A helical protein surface that mixes greasy side chains with arginines and backbone polar groups poses a double problem: a binder has to cover the nonpolar atoms without stranding the polar ones away from water. Our example is the ribonuclease VapC from Chloroflexota, and the binder is a helical miniprotein of 87 residues. Every structure and binding outcome here comes from computation, and none from measurement.

Target sequence: MRVLLNATFVIDYLRAEPAAVQRWRELISSGDEPLLTEIVVCEVRAGVAPIAMDGFLRFIRPIELIQPGPDAALLAGEWRAEARGRGVTLGLADALIAAAAHAVGATVLTRNVRDFSLTPVAVAAY

Starting binder: MLEFFRRLDERQRRRVEMAKEAIEIGRDDAERESGSDRSALIQLLVDVVSDISPDVPFSDESLRAFAADLLGDDDDADAFLELFRSR

Backbone model:
């Protein structure tokens, strides 16, 4: 299974939250394929303290970075327009993350499954 | 370590690197917590190597050396090899 890591998961892992640590070990043990986007890397980096930087860089280094291209960006925009038409805001980062995962058939791994409920993307909590 | 990586495809290499990092972090934490986490790290390594080994045969000598380096303990490497070969 391909699993796109949301920023909440990466942050929880770097903080050694037990549920995130266990889920990461299970992911490796099962042979599931973790993925990142530039958007997630950017979101996590913004909150990484200097003392945690080395651990952050070591964590992301072996993980495949996907760049789904303009078709995924258009799809994310479509979802944002649909949400806006209902009077609800779907954030730019969440829309792009969901579209990237959808484009490659990945499940989004997140602390908050509701953040993606305005999209058809597959989502799992930890 | 280098000979082990030379036989892996890119996906397998990424998985081994992720396991290595998780084991190193968990090994450091286990010194502060409990011994039960050591068993989980040994099992993690068994699971990864077991999935790879059908495609890339490894000698007991190579596996033990690799495990000793990652787990940081010769007894843990012996436990790894025993579990790996008993599967």
């Amino acid at each position: 299974m391909r699993v796109l890591l949301n920023a909440t998961f990466v942050i929880d892992y770097l903080r050694a939250e037990p549920a995130a640590v266990q889920r990461w070990r299970e992911l490796i043990s099962s042979g599931d394929e973790p993925l990142l986007t530039e958007i997630v890397v950017c979101e996590v980096r913004a909150g990484v303290a200097p003392i945690a930087m080395d651990g952050f860089l070591r964590f992301i280094r072996p993980i495949e970075l996907i760049q789904p291209g303009p078709d995924a960006a258009l799809l994310a925009g479509e979802w944002r327009a649909e949400a806006r038409g209902r009077g609800v805001t779907l954030g730019l980062a969440d829309a792009l993350i969901a579209a990237a995962a959808h484009a490659v058939g990945a499940t989004v791994l997140t602390r908050n499954v509701r953040d993606f409920s305005l999209t058809p993307v597959a989502v799992a909590a930890y | 370590m280098l000979e082990f990586f030379r036989r892996l495809d890119e996906r397998q290499r990424r998985r081994v690197e992720m396991a290595k990092e998780a084991i190193e972090i968990g090994r450091d934490d286990a010194e502060r917590e409990s011994g039960s986490d050591r068993s989980a790290l040994i099992q993690l390594l068994v699971d990864v190597v077991s999935d790879i080994s059908p495609d890339v045969p490894f000698s007991d000598e190579s596996l033990r050396a690799f495990a000793a380096d990652l787990l940081g303990d010769d007894d843990d490497a012996d436990a790894f090899l025993e579990l790996f070969r008993s599967r």

Target residues are always labelled as such; all others belong to the binder. At the start, M18 on helix 2 lies against a hydrophobic patch made of target W24, I28, P34 and P62. On the same helix, R11, R14 and R15 hydrogen-bond to the target backbone, and E21 pairs with target R58. D37, in a loop, pairs with target R25, while L44 and D47 on helix 3 meet the target around S29. Each design is made from the template, meaning the best binder so far, and is judged against it.

The first design is E17F/E21M/L41V/Q43P. Computationally, it binds far less favorably than the template. F17 touches target P62 as the glutamate did, but M21 can only lie against target R58, with no salt bridge. Position 43 has no steady target contact, though a proline there may disturb helix 3. Either change could hurt, and the four edits cannot be separated.

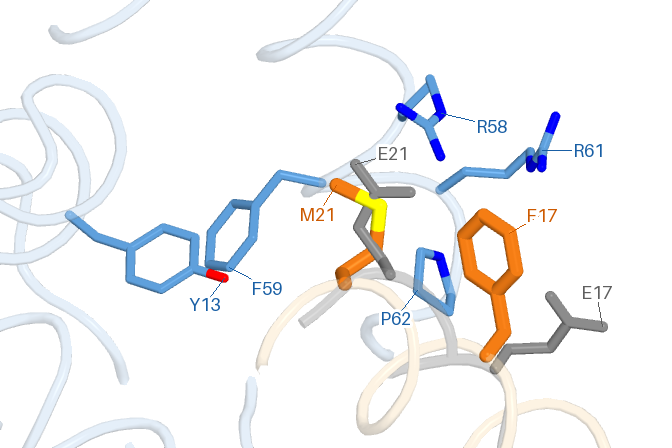
E21M and E17F near target Y13, R58 and P62, with old side chains in gray, new ones in orange and target residues in blue. Each close-up shows one of several predicted models, with close polar atoms joined by dashes; the description keeps to bonds found in a majority of the models.

Next, E17H alone is predicted to bind the target more weakly. Both side chains rest on target P62, so the contacts do not explain the loss.

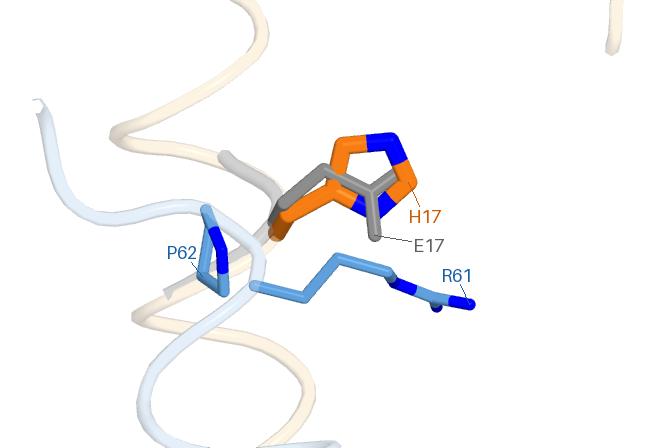
E17H beside target R61 and P62.

The modelled affinity of R14H, set against the template, comes out behind. Arginine hydrogen-bonds to the backbone of target P62 and lies along target E64, whereas histidine merely touches that proline. The shorter side chain probably lacks the reach to do both jobs.

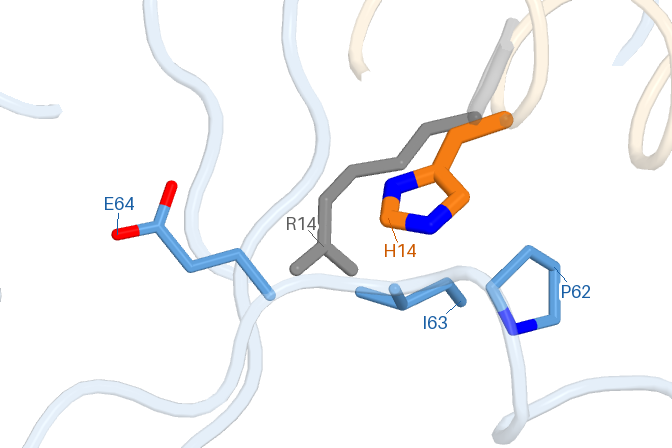
R14H with target P62, I63 and E64.

If I had to sum up the prediction for R15W, it would be much worse. Arginine can donate hydrogen bonds in several directions, and here it engages the backbone of target I28 and S29. Tryptophan, with a single donor, keeps only the bond to target I28. Neighboring R14 also loses its contacts, suggesting that the bulky ring unsettles the helix's seating.

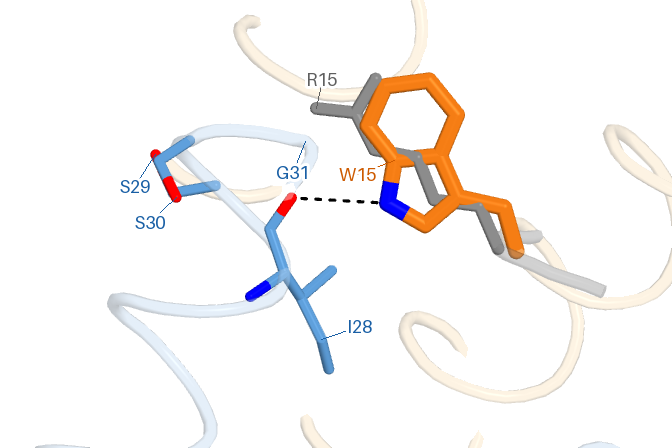
R15W beside target I28, S29, S30 and G31.

Computationally, the binder carrying M18L/I25V/D37M/L44A binds comparably to the template. L18 covers the same hydrophobic patch, M37 gives up the salt bridge to target R25, and A44 hardly reaches the surface. The binder shifts: R14 and R15 lose their backbone bonds, while E21 gains hydrogen bonds to target Y13 and W24. Gains may be offsetting losses. The starting binder remains the template.

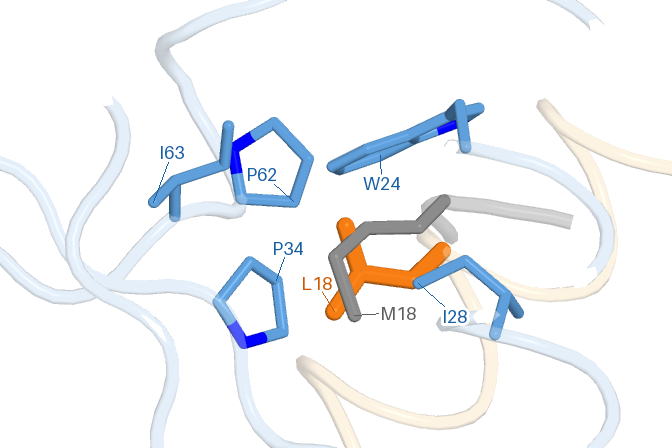
M18L among target W24, I28, P34 and P62.

All told, the L41I design is expected to bind about as well as the template, and it is not kept. Either isomer only grazes target R25 from helix 3. Contacts along helix 2 rearrange, with E21 meeting target Y13 and R14 letting go, for no apparent net gain.

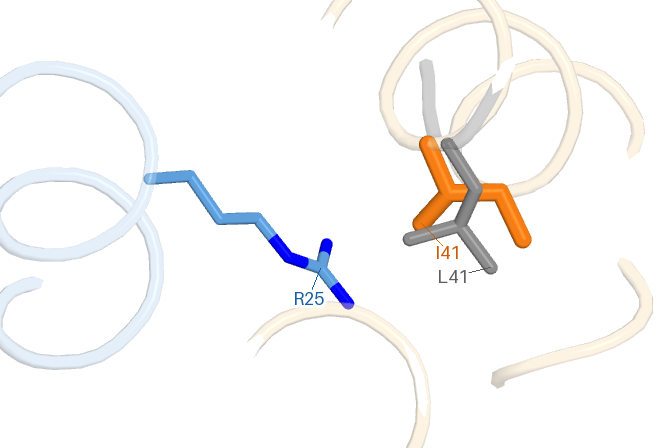
L41I next to target R25.

The predicted affinity of R11S/A19V/E21W/I25Y falls behind that of the template. Y25 makes new hydrogen bonds to the backbone of target Y13, L14 and A16, and V19 settles against target I28. However, S11 loses the bond to target G31, and W21 cannot form the salt bridge with target R58. Attractive new contacts do not guarantee a better design when others are surrendered with them.

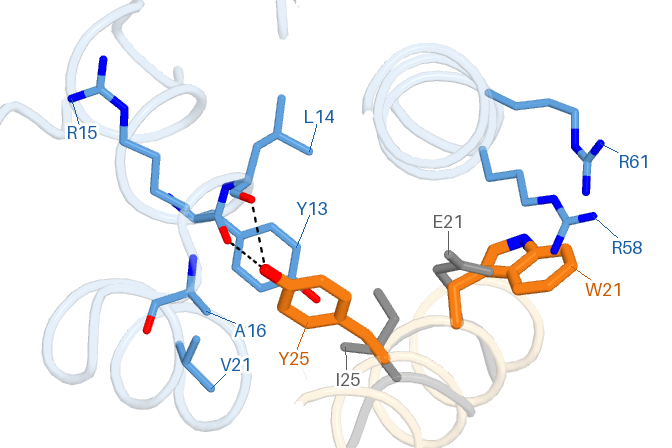
I25Y and E21W with target Y13, L14, A16 and R58.

In a word, the prediction for I25H is better. Isoleucine only brushes target Y13; histidine hydrogen-bonds to its backbone and lies against both it and target A16. One turn away, E21 trades its salt bridge for hydrogen bonds to target Y13 and W24. A ring that offers both a flat face and a polar nitrogen seems to suit this edge of the site. This design becomes the template.

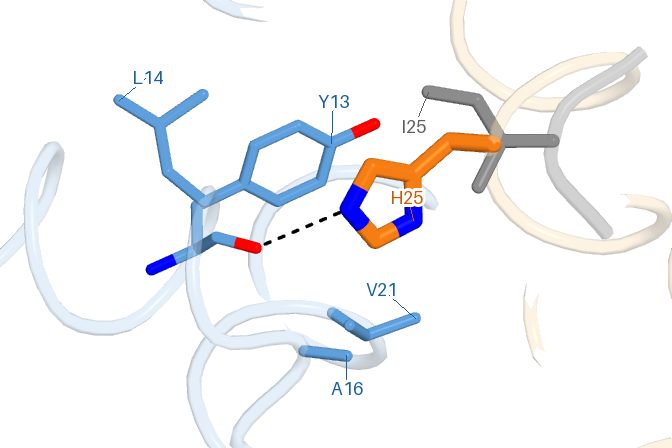
I25H with target Y13, L14, A16 and V21.

Computationally, R11Q/R15H/E21L/R32Y binds much less favorably than the new template. L21 has no polar group for target Y13 and W24, H15 misses the backbone of target S29, and Y32 loses touch with target V21. R14 also loses its backbone bond. The widespread loss of hydrogen bonds is a plausible cause, though no single edit can be blamed.

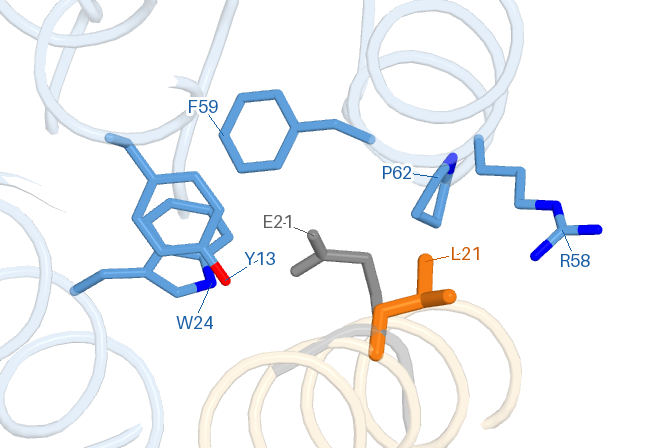
E21L among target Y13, W24, R58 and P62.

All told, the E24P design is predicted to bind far more weakly. E24 has only a glancing contact with target R58, but it sits within helix 2, and proline lacks the amide hydrogen that a helix needs. E21 loses its bonds to target Y13 and W24 and returns to target R58. The likely cause is distortion of the main binding helix.

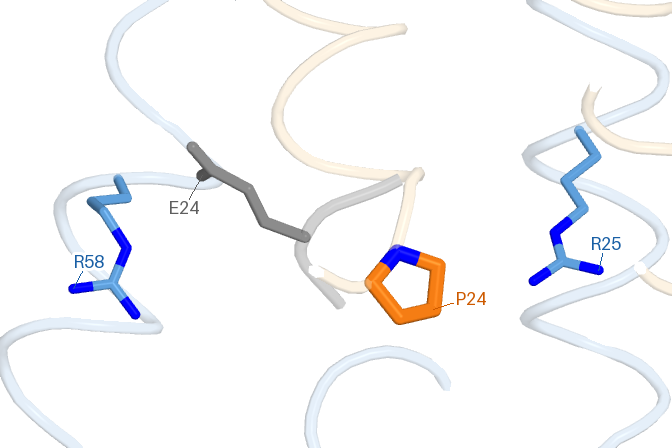
E24P with target R25 and R58.

The computed affinity of D28E, set against the template, comes out even. Both acids reach target R58 from helix 2, so the extra methylene appears to add nothing. The template is unchanged.

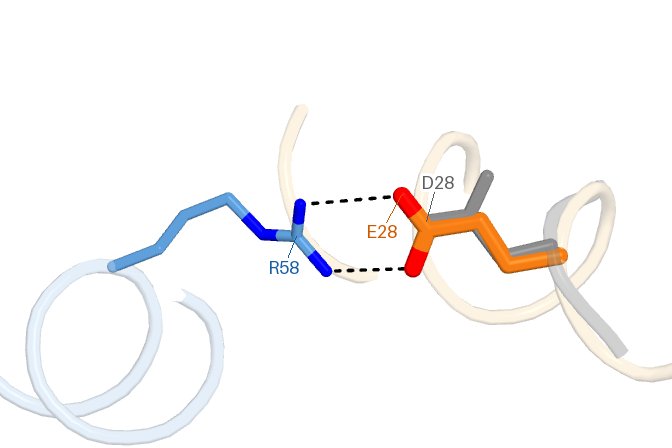
D28E beside target R58.

My one word for the predicted effect of M18R/H25F/D28E/S86R would be neutral. R18 covers the hydrophobic patch, presumably with its aliphatic stem, and bonds to the backbone of target P62 as R14 stops doing so. F25 loses histidine's hydrogen bond but spreads over target Y13, L14 and A16. E28 keeps the salt bridge, and R86 makes no lasting contact. These look like balanced exchanges, and the design is not adopted.

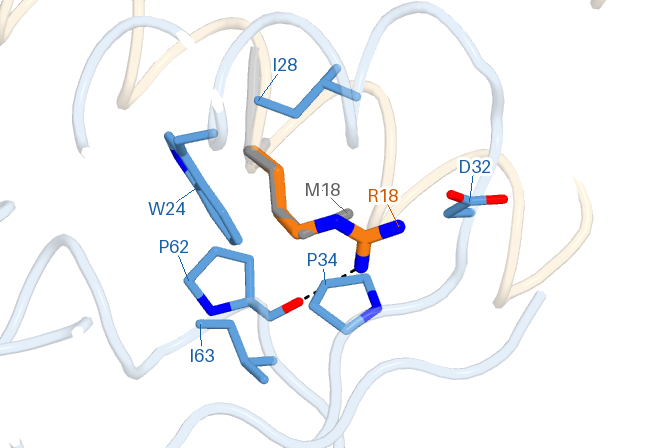
M18R among target W24, I28, P34 and P62.

Computationally, the binder carrying R13Q/D28E/S34G/L44F binds more favorably than the template. F44 puts a larger, aromatic surface on target R25, I28 and S29, the residues leucine covered. R15 and V48 gain packing against target I28, and R32 no longer sits near the like charge of target R25. Positions 13 and 34 have no steady contacts and D28E alone was neutral, so L44F is a reasonable candidate, but it is not isolated. All four edits enter the template.

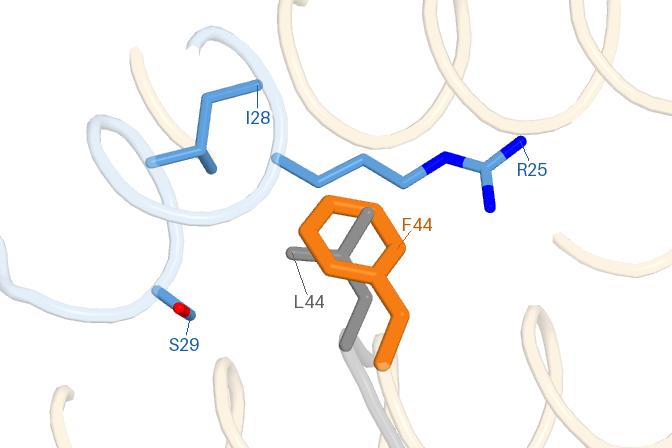
L44F against target R25, I28 and S29.

All told, R15Q/E17L/D37E/F58A is expected to bind the target more strongly. L17 offers target P62 a nonpolar partner in place of an acid, which should suit the proline ring. Q15 keeps only the backbone bond to target I28, E37 preserves the salt bridge to target R25, and A58 lies off the interface. R14 regains target E64. The credit belongs to the set, which is carried forward whole as the template.

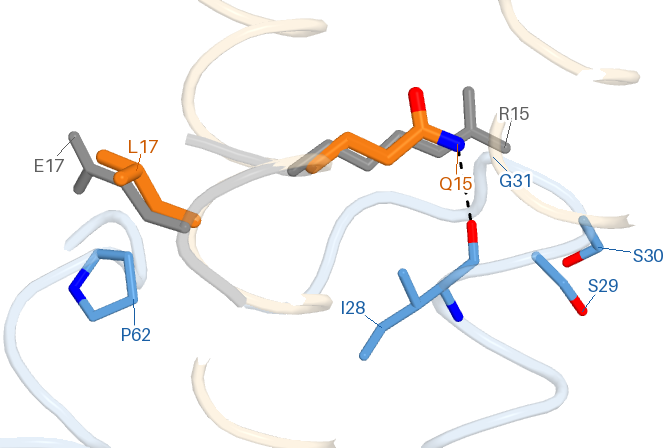
R15Q and E17L with target I28, S29, G31 and P62.

The predicted affinity of R11M/L17Q/D29F/L41Q comes out far behind. In the template, L17 rests on target P62 and D29 on target A16, while R11 and L41 are marginal. The edited binder cannot be placed reliably on the target, so there are no new contacts to explain the drop.

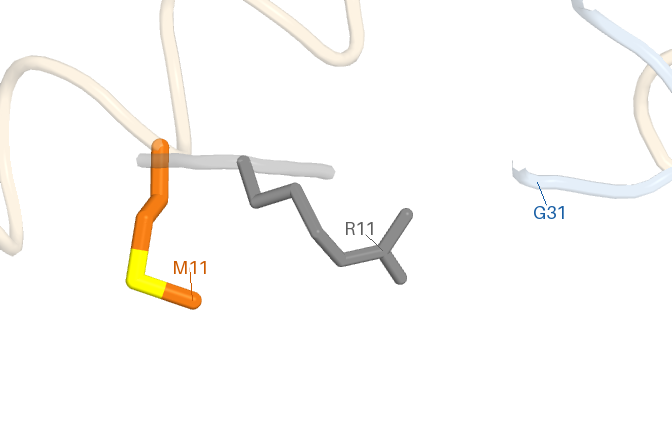
R11M near target G31, with the variant laid onto the template's pose.

Summed up in a word, the prediction for R14F/E21V/A40G/D51E is worse. F14 and V21 still touch the target, but neither side chain can hydrogen-bond, so the links to the target P62 backbone and target Y13 disappear. H25 changes partners, and L17 leaves target P62. New packing by E51 along target S29, S30 and G31 apparently does not compensate.

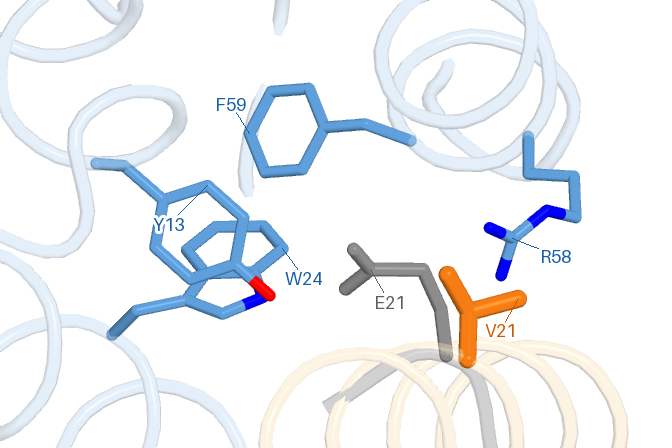
E21V among target Y13, W24, R58 and F59.

Computationally, E24D binds comparably to the template and is set aside. By now E24 forms a salt bridge with target R58, which the shorter aspartate loses. That bridge seems dispensable, perhaps because E28 pairs with the same arginine.

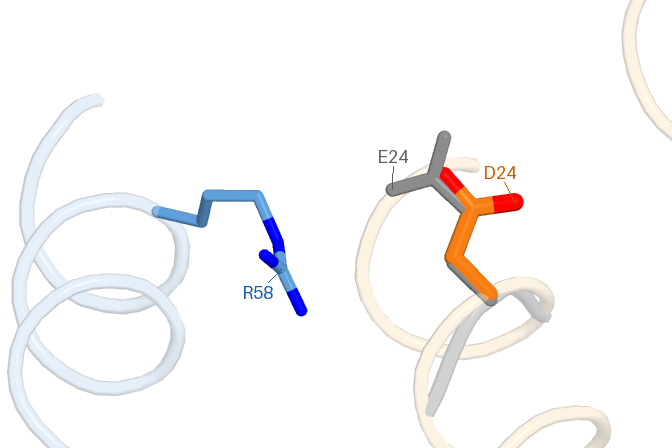
E24D beside target R58.

All told, L17K/E21R/L41F/D51Q is predicted to bind much more weakly. No dependable bound arrangement emerges, so we can reason only from the template, where L17 meets target P62 and E21 sits among target Y13, R58 and F59. Adding positive charges near that arginine could be repulsive, though the helix 3 edits may also contribute.

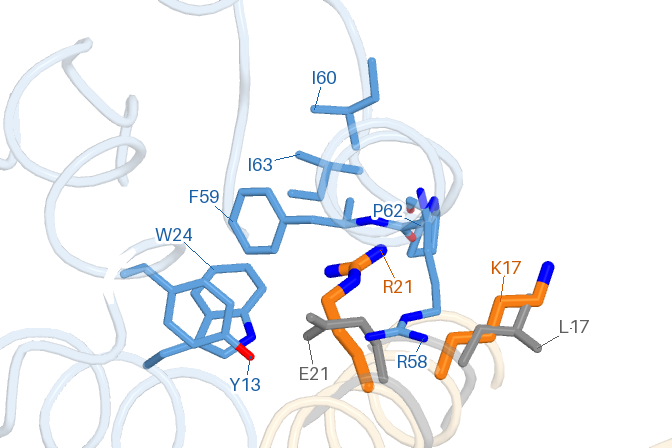
E21R and L17K near target Y13, R58, F59 and P62, with the variant laid onto the template's pose.

The modelled affinity of E37D, set against the template, comes out even. Either acid pairs with target R25 from the loop, which suggests that D37E contributed little to the earlier gain. The template keeps E37.

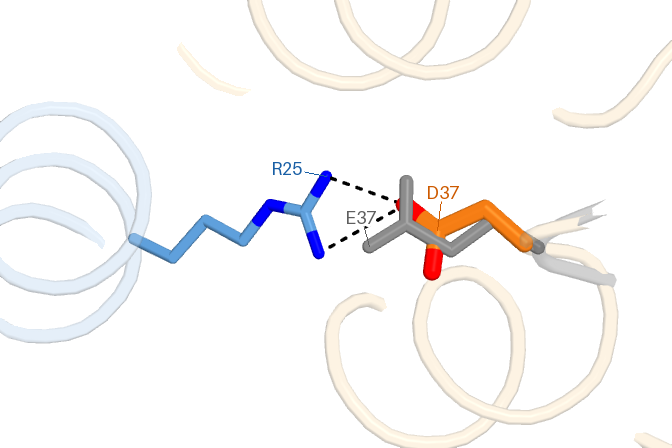
E37D beside target R25.

The best design overall is therefore the template carrying R13Q/R15Q/E17L/I25H/D28E/S34G/D37E/L44F/F58A. It is predicted to bind far better than the starting binder, and its interface is modelled with confidence.

Final binder: MLEFFRRLDERQQRQVLMAKEAIEHGREDAEREGGSERSALIQFLVDVVSDISPDVPASDESLRAFAADLLGDDDDADAFLELFRSR

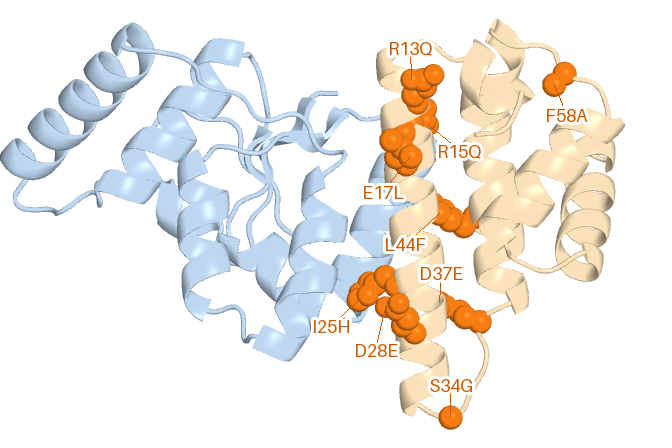
The final complex, with the target in pale blue, the binder in pale orange and side chains that differ from the start as orange spheres.

For this target, the predictions favor an unbroken helix 2 with a nonpolar center and polar contacts on either side. Position 18 needs to cover target W24, I28, P34 and P62; methionine does so, and leucine and arginine were tolerated alongside other edits. Leucine at 17, on target P62, and phenylalanine at 44, on target R25, I28 and S29, extend that cover, though each arrived as part of a group.

Around this center, the predictions favor arginine at 14, glutamine or arginine at 15, and histidine at 25, all bonding to the target backbone. Of these, H25 is the one gain shown by a lone edit. They also favor glutamate at 21, by target Y13: every design that replaced it fared worse, although always with other edits present. Acids of either length serve at 28 and 37, facing target R58 and R25. What they disfavor is proline in the binding helix, tryptophan at 15, histidine at 14 or 17 and, less certainly, positive charge at 17 and 21.